Designing a minibinder against a retroviral-like aspartic protease

The target was a retroviral-like aspartic protease from a Spirochaetota bacterium.

Target sequence: MKQKYHLPCINRYGEVIMALLEKEVTIKGLKGSKIVRALFDSGASYSCIRRSVAEQISMLEQLEEPMEFATADEGTYVRADHVVHLSFFFPDTKRRFTDEFMVLETLSEDLIIGAVTMQKWKIRLDFDTEEVLYDKKMHKLRL

Starting binder sequence: SIERLKREMLKYIEGDPKMREEFLKALFGSEEELRKAAYEVVKNQPPKVQHRAFLLYEAAVSQ

Predicted starting complex, target first:
């Protein structure tokens, strides 16, 4: 089972070459938490995180089938063979957003939030106001 | 789902009275105290067990 995956805002050195919108978030996993600047990139299919950051937050899970992502550089690819499950929080709400993040060995940004994550949580980007928009209401699960 | 988290975590510490006491106390503590306690229970377990513990912890704190 092989799928074509895209990281259109990253070059072969893991550098972001087109920043869309940035916002400070707190990421949390079982191992720990960290405040990072997240890039919100509706052009990227999947969310990703730099390995050195991910390892502080949660245990990495090996993918059954490693994924290769085409970069913005012609003919270059990066590889993810681990994922991490974590939550992220915007500074102005306690609402917990959670998803699976692809772990990249080299990435100049700490965290990139992609289209799949944004669609899951109905996070929108407003380039006129330069804001990341989200519903601040908390969801509750019963015991 | 605090009850489900409790049941699953206690399986790993049946023979460890100290860790059992610390985990049970953490159930009445902050989210951070519960997170630390859950991690201590499973930190030497395989990744799938740690991931499941994280999901149970998330369900417990996402009220």
């Amino acid at each position: 089972m092989k799928q074509k995956y895209h990281l259109p805002c990253i070059n072969r050195y893991g550098e972001v070459i087109m920043a869309l919108l940035e916002k400070e978030v707190t990421i949390k996993g079982l191992k720990g938490s960290k405040i990072v600047r997240a890039l919100f990139d509706s052009g990227a299919s999947y969310s990703c995180i730099r390995r050195s950051v991910a390892e502080q937050i949660s245990m990495l899970e090996q993918l059954e089938e490693p994924m290769e992502f085409a970069t913005a550089d012609e003919g270059t690819y990066v590889r993810a063979d681990h994922v991490v499950h974590l939550s992220f929080f915007f500074p102005d709400t306690k609402r917990r957003f959670t998803d699976e993040f692809m772990v990249l060995e080299t990435l100049s940004e700490d965290l990139i939030i992609g289209a799949v994550t944004m669609q899951k949580w109905k996070i929108r980007l407003d380039f006129d106001t330069e804001e990341v928009l989200y519903d601040k209401k908390m969801h509750k699960l019963r015991l | 789902s605090i009850e489900r988290l409790k049941r699953e975590m206690l399986k790993y510490i049946e023979g460890d009275p100290k860790m059992r006491e610390e985990f049970l106390k953490a159930l009445f503590g902050s989210e951070e105290e519960l997170r630390k306690a859950a991690y201590e229970v499973v930190k030497n377990q395989p990744p799938k067990v740690q991931h499941r513990a994280f999901l149970l912890y998330e369900a417990a704190v996402s009220q």

All structures and outcomes here were computed, and none was checked by experiment.

The first design made the replacements H51F/S62G in the binder's fourth helix. The starting binder had no reliable placement on the target, so neither old residue had contacts to describe. The ranking was essentially unchanged, and the start remained the baseline. Phe51 lay against the target's His85, while Gly62 found no lasting partner.

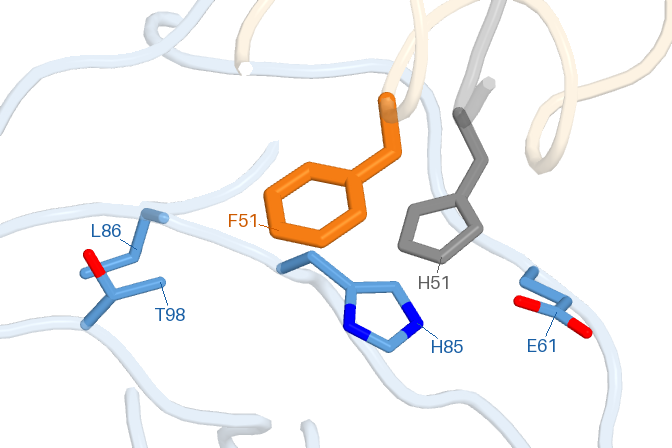
H51F is shown with the old side chain in gray, the new one in orange, and target residues Glu61, His85, Leu86 and Thr98 in blue. The close-ups each come from a single predicted structure, whose polar contacts are dashed; only those that persist from model to model count as bonds in the text.

The next design replaced the same histidine alone, with H51Q. It ranked far higher and became the baseline. Gln51 hydrogen-bonded to the target's Ser58 and to the backbone of its Met59 and His85, and rested against its Val84. A glutamine amide can donate and accept hydrogen bonds at once, which probably let it bridge these separate stretches of target chain.

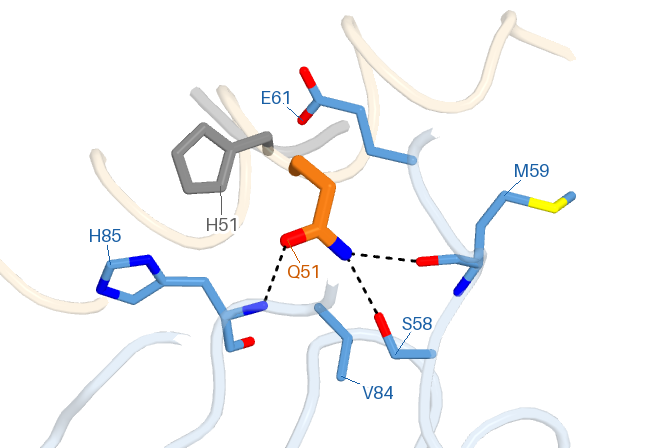
H51Q is shown with target residues Ser58, Met59, Val84 and His85.

R35I/F54H altered two binder helices. Arg35, in the third, touched the target's Lys28 and Leu30 and hydrogen-bonded to the backbone of Leu30 and Lys31. Phe54, in the fourth, covered target residues Lys28, Gly29, Leu30, His85 and Leu86. The calculation strongly disfavored the pair, and the binder no longer docked convincingly. Isoleucine has no side-chain hydrogen bond donor, and histidine is smaller and more polar than phenylalanine, so either could have been responsible.

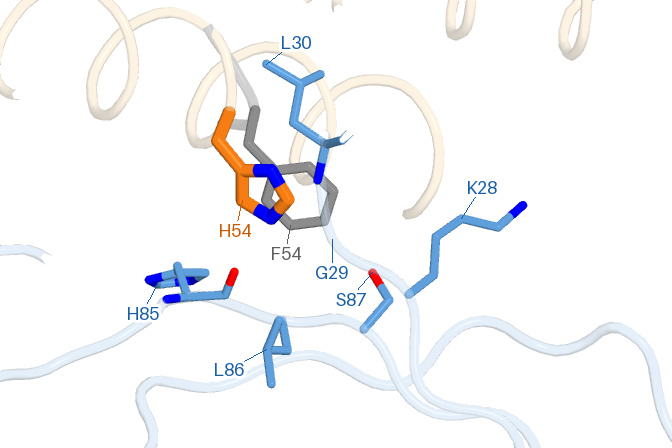
F54H is overlaid on the baseline pose, near target residues Lys28, Leu30, His85 and Leu86.

R35K/K48E changed that arginine again, along with the binder's Lys48, which lay against target Glu61. This design ranked far lower, with no dependable pose. Lysine keeps arginine's charge but lacks its broad hydrogen-bonding head, and a glutamate at position 48 may have repelled Glu61.

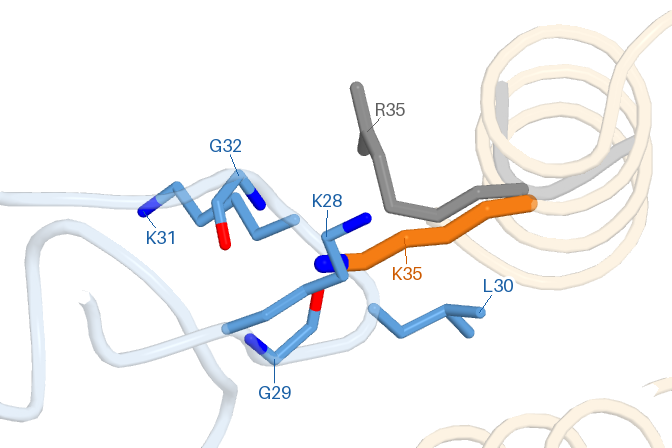
R35K is overlaid on the baseline pose, beside target residues Lys28 through Gly32.

Y39W enlarged a third-helix tyrosine that leaned on the target's Leu30 and Lys31. The modelled interaction got weaker. Trp39 kept both partners, and the binder's Tyr57 now reached Leu30 too, so the contacts did not explain the decline.

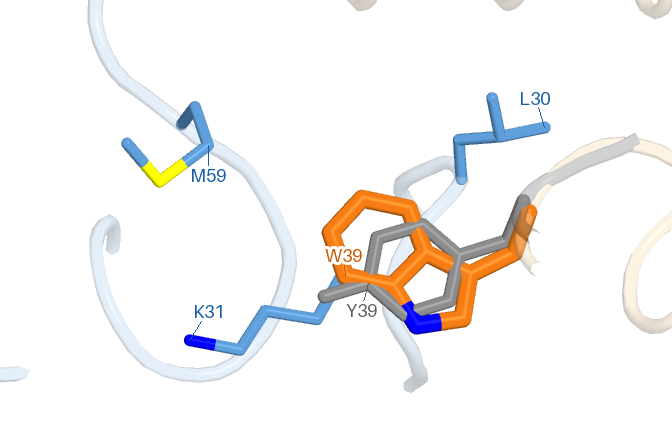
Y39W is shown with target residues Leu30, Lys31 and Met59.

M19K/V41A changed residues in the binder's second and third helices, neither in regular contact with the target. The design ranked higher and became the baseline. The new residues also stayed off the target, and the binder's Glu58 lost its salt bridge and packing with target Arg96. Nothing in these contacts accounted for the gain, and neither replacement could be credited alone.

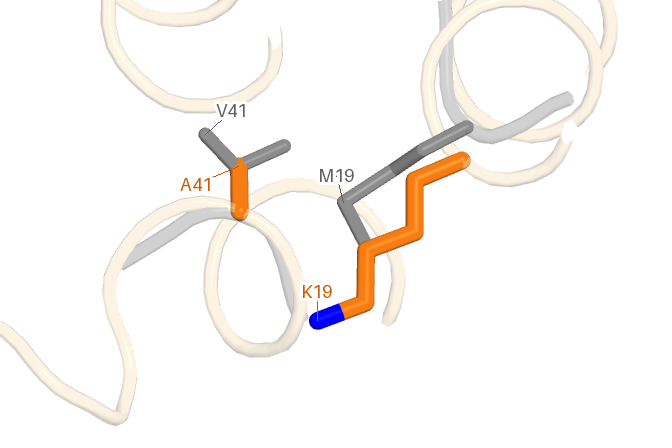
M19K/V41A is shown with no target residue near enough to draw.

F54Y/L55Q added a hydroxyl to the binder's widely engaged Phe54 and replaced neighboring Leu55, which touched target His85. The calculation disfavored this design. Tyr54 kept the ring's contacts and added hydrogen bonds to the target's Ser87, Arg96 and Lys28 backbone. Gln55 stayed against His85, and binder Glu58 met target Arg96 and Thr98. Taking the new polar groups out of water may have cost more than the bonds returned.

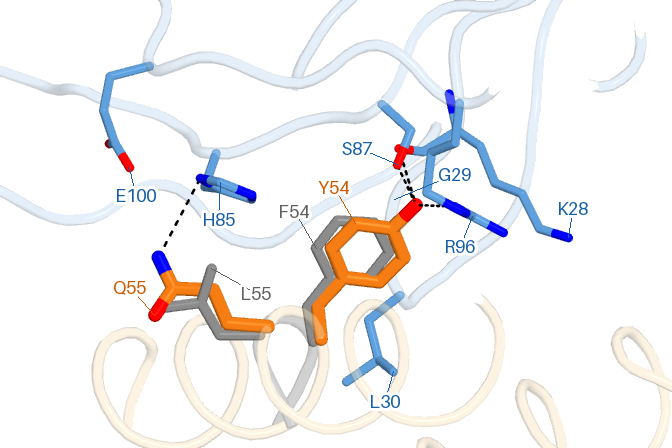
F54Y/L55Q is shown with target residues including Lys28, His85, Ser87 and Arg96.

A53F put a large ring in place of a fourth-helix alanine that only grazed the target's Leu30. The modelled interaction got much weaker. Phe53 still hardly reached Leu30, but contacts shifted around it. The binder's Arg35 traded target Lys28 for Gly32, its Pro47 left target Met59, and its Gln51 lost the bond to target Ser58. The extra bulk probably disturbed how the helices sat, and new contacts from binder Tyr39 and Tyr57 did not compensate.

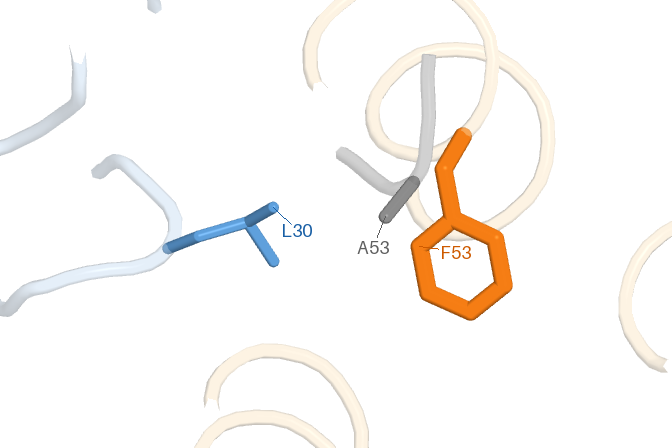
A53F is shown beside the target's Leu30.

Q50F/L55P replaced the binder's Gln50, which rested on target Met59, and Leu55, the partner of target His85. It ranked far lower, and the binder could not be placed with confidence. Proline within a helix breaks backbone hydrogen bonding, making it a likely cause, although Phe50 may have contributed.

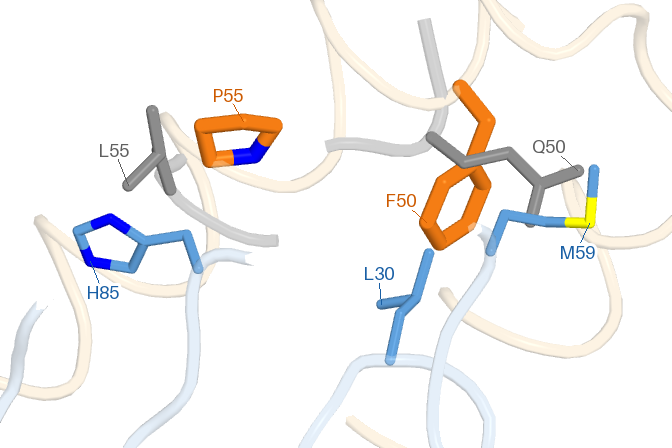
Q50F/L55P is overlaid on the baseline pose, with target residues Leu30, Met59 and His85.

F28N/Q50E changed the binder's Phe28, a second-helix residue with no stable target contact, and gave an acid to position 50, beside target Met59. The calculation favored this design, which became the baseline. Asn28 stayed off the interface, while Glu50 touched the target's Leu30 and Met59 and hydrogen-bonded to the Met59 backbone. Binder Ala38 and Pro47 gained contacts with target Leu30 and Leu60, respectively, and Gln51 added a hydrogen bond to target His85. A carboxylate is a good acceptor for a backbone NH, which may have seated the helix more closely.

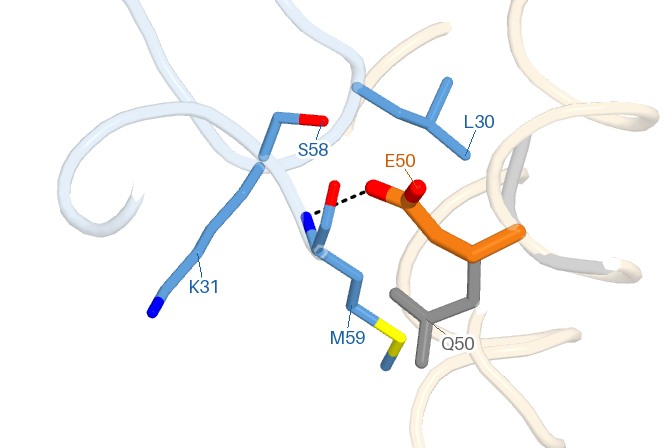
Q50E is shown with target residues Leu30, Lys31, Ser58 and Met59.

E50Q then returned that backbone-bonded glutamate to glutamine while keeping the binder's Asn28. The design ranked lower. Gln50 retained only its packing against target Met59, and the contacts just gained by binder Ala38, Pro47 and Gln51 disappeared. This isolated position 50 and pointed to Glu50 as a source of the preceding gain.

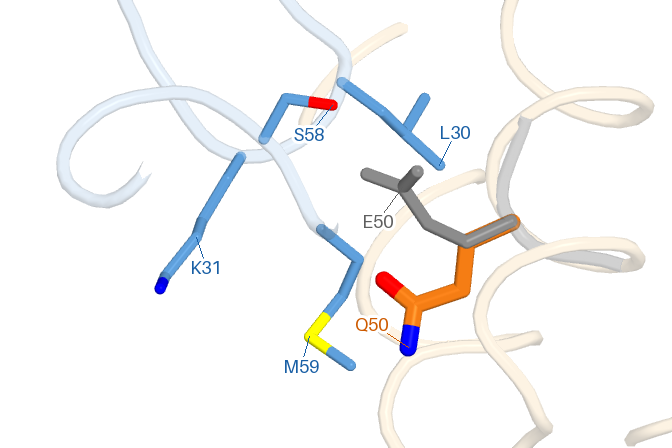
E50Q is shown with target residues Leu30, Lys31, Ser58 and Met59.

R35Q/L55F replaced the arginine holding the backbone of target Leu30 and Lys31, and the leucine against target His85. The modelled interaction became far weaker. Gln35 bonded to the backbone of target Gly29 and Leu30 instead, and Phe55 made no persistent contact. Despite some new contacts nearby, the binder's Gln51 lost bonds to target His85 and the Met59 backbone, suggesting that one or both replacements had shifted this anchor.

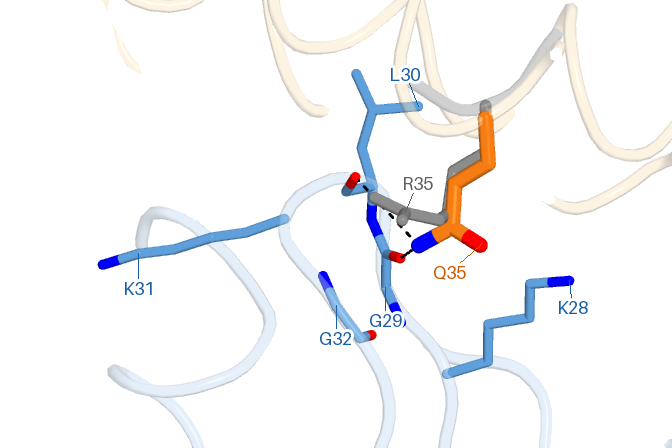
R35Q is shown beside target residues Lys28 through Gly32.

Q51M/E58G changed two polar residues of the fourth helix. Gln51 bonded to the target's Ser58, Met59 and His85, while Glu58 had a hydrogen bond to target Ser87 and, in this baseline, a salt bridge to Arg96. The design was heavily disfavored by the calculation and had no credible pose. Methionine is close to glutamine in size but cannot reproduce its hydrogen bonds, and glycine removes the charge and can loosen a helix. Both plausibly mattered.

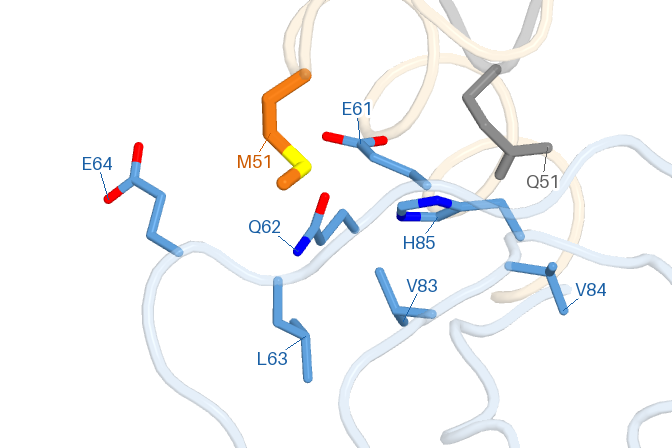
Q51M is overlaid on the baseline pose, near target residues Glu61, Val83, Val84 and His85.

E32Q/Y39L altered the binder's third helix, where Glu32 brushed target Lys28 and Tyr39 lay over target Leu30 and Lys31. It ranked far lower, and no clear docking emerged. Losing the aromatic surface seemed the likelier cause, given how little Glu32 touched, but the replacements were not tested separately.

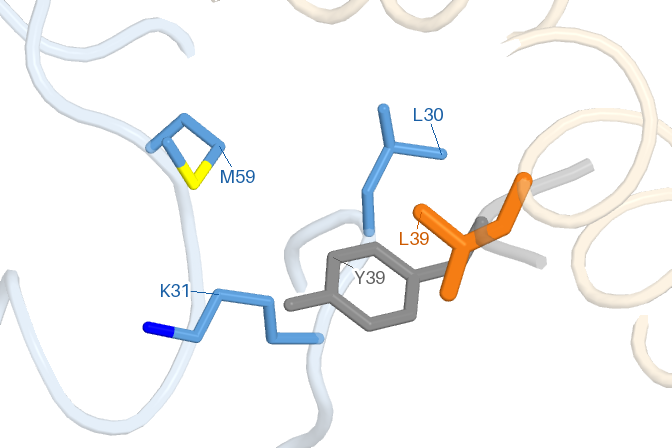
Y39L is shown with target residues Leu30, Lys31 and Met59.

F54Y was next tried alone, on the ring that spanned the target from Lys28 and Leu30 to His85 and Leu86. The modelled interaction got much weaker. Tyr54 again bonded to the target's Ser87, Arg96 and Lys28 backbone. However, binder Glu31 lost its salt bridge to Arg96, and target Ser58 switched its hydrogen bond from binder Gln51 to Glu50. The site appeared to prefer a plain hydrophobic ring, perhaps because accommodating a hydroxyl upset neighboring interactions.

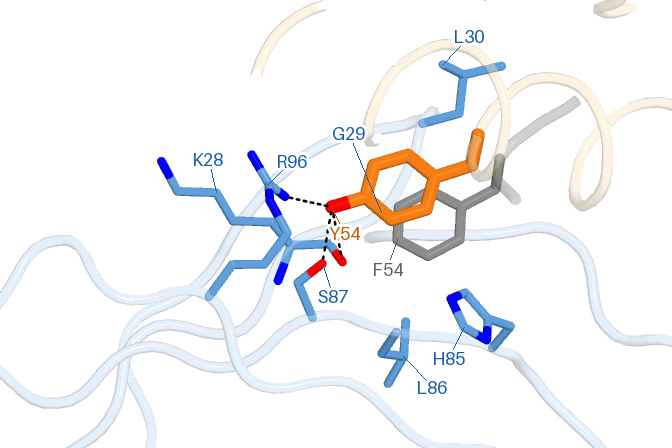
F54Y is shown with target residues including Lys28, Leu30, His85, Ser87 and Arg96.

E50Q/L55Q placed glutamines where the binder's Glu50 engaged target Leu30 and Met59 and its Leu55 met target His85. The calculation disfavored the combination. Gln50 lacked the bond to the Met59 backbone, and binder Ala38 and Tyr57 came away from Leu30, while Gln55 still touched His85. The decline resembled that of E50Q alone, so losing the glutamate may have been explanation enough.

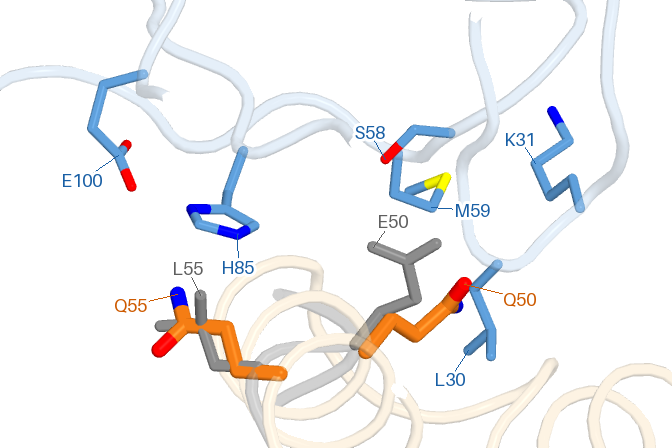
E50Q/L55Q is shown with target residues including Leu30, Met59 and His85.

V42A trimmed a third-helix valine that made only glancing contact with the target's Leu30 and Met59. The design ranked far lower. Ala42 just reached Met59, binder Arg35 lost its bond to the target's Lys31 backbone, and binder Pro47 parted from target Met59 and Leu60. The valine probably supported the surrounding interface despite touching so little of the target itself.

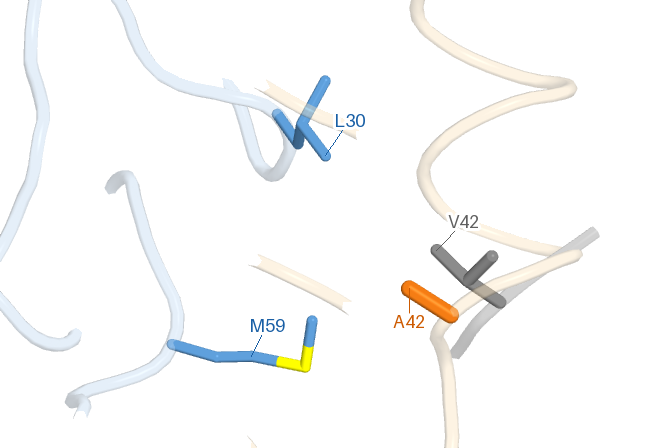
V42A is shown with target residues Leu30 and Met59.

E31T/Q45S replaced the binder's Glu31, salt-bridged to target Arg96, and its loop residue Gln45, which skimmed target Met59. The calculation strongly disfavored it, leaving the binder's position uncertain. Short, neutral threonine cannot form that salt bridge, which was a plausible cause, though an effect of the loop change could not be excluded.

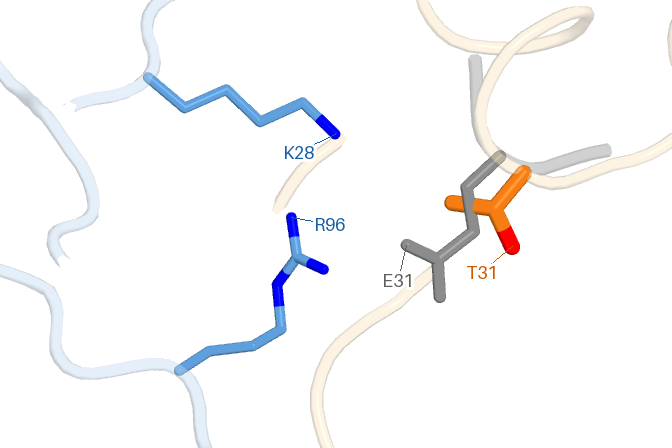
E31T is overlaid on the baseline pose, with target residues Lys28 and Arg96.

V42I/E50G enlarged the binder valine at the edge of target Leu30 and Met59 and removed the glutamate side chain bonded to the Met59 backbone. The modelled interaction got weaker. Ile42 settled against Leu30 and binder Tyr39 reached Met59, but Gly50 scarcely met either, and binder Ala38 lost Leu30. The missing glutamate probably outweighed any benefit from added packing.

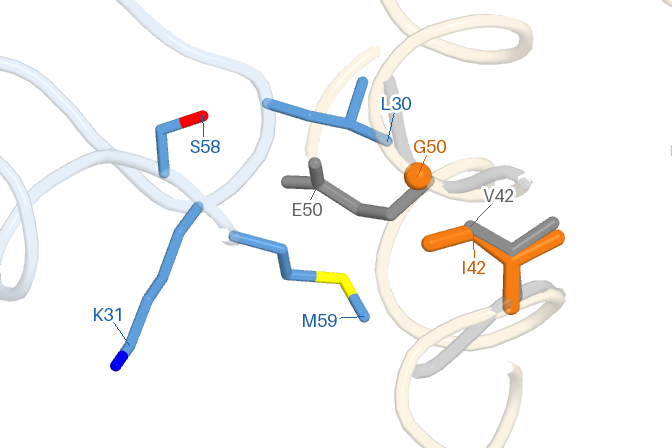
V42I/E50G is shown with target residues Leu30, Lys31, Ser58 and Met59.

The best design overall was the baseline established by F28N/Q50E, carrying M19K/F28N/V41A/Q50E/H51Q in all. It ranked far higher than the start and had a confidently predicted interface.

Final binder sequence: SIERLKREMLKYIEGDPKKREEFLKALNGSEEELRKAAYEAVKNQPPKVEQRAFLLYEAAVSQ

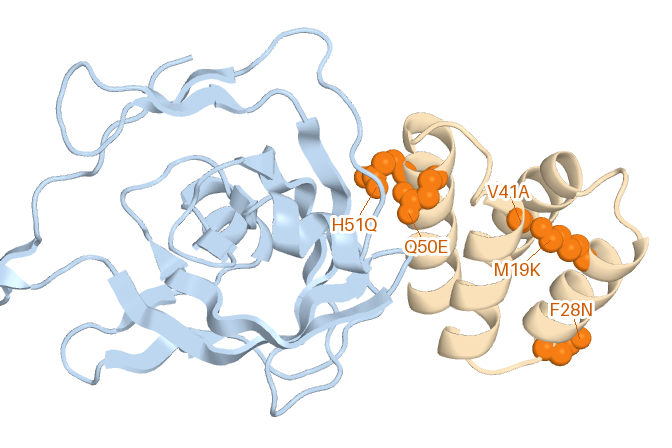
The final complex is shown with the target in pale blue, the binder in pale orange, and side chains that differ from the start as orange spheres.

The predictions favored a binder whose third and fourth helices combined hydrophobic packing around the target's Leu30 with hydrogen bonds to exposed target backbone. The clearest preferences were glutamine at binder position 51, bridging target Ser58, Met59 and His85; glutamate at 50, bonding to the Met59 backbone; and phenylalanine at 54, lying across the target's strands beside Leu30. Tyrosine was preferred to tryptophan at 39, valine to alanine at 42, and a small alanine to phenylalanine at 53.

The favored binder also held the backbone of target Leu30 and Lys31 with its Arg35, and paired its Glu31 and Glu58 with target Arg96, although these binder positions were only changed alongside others. Its Ala38, Pro47, Leu55 and Tyr57 completed the packing. The predictions argued against a more polar ring at 54, bulk at 53, trimming at 42 and loss of the acid at 50, and more tentatively against proline or glycine in the contacting part of the fourth helix. Extra contacts alone were a poor guide, since several designs gained them and still ranked lower.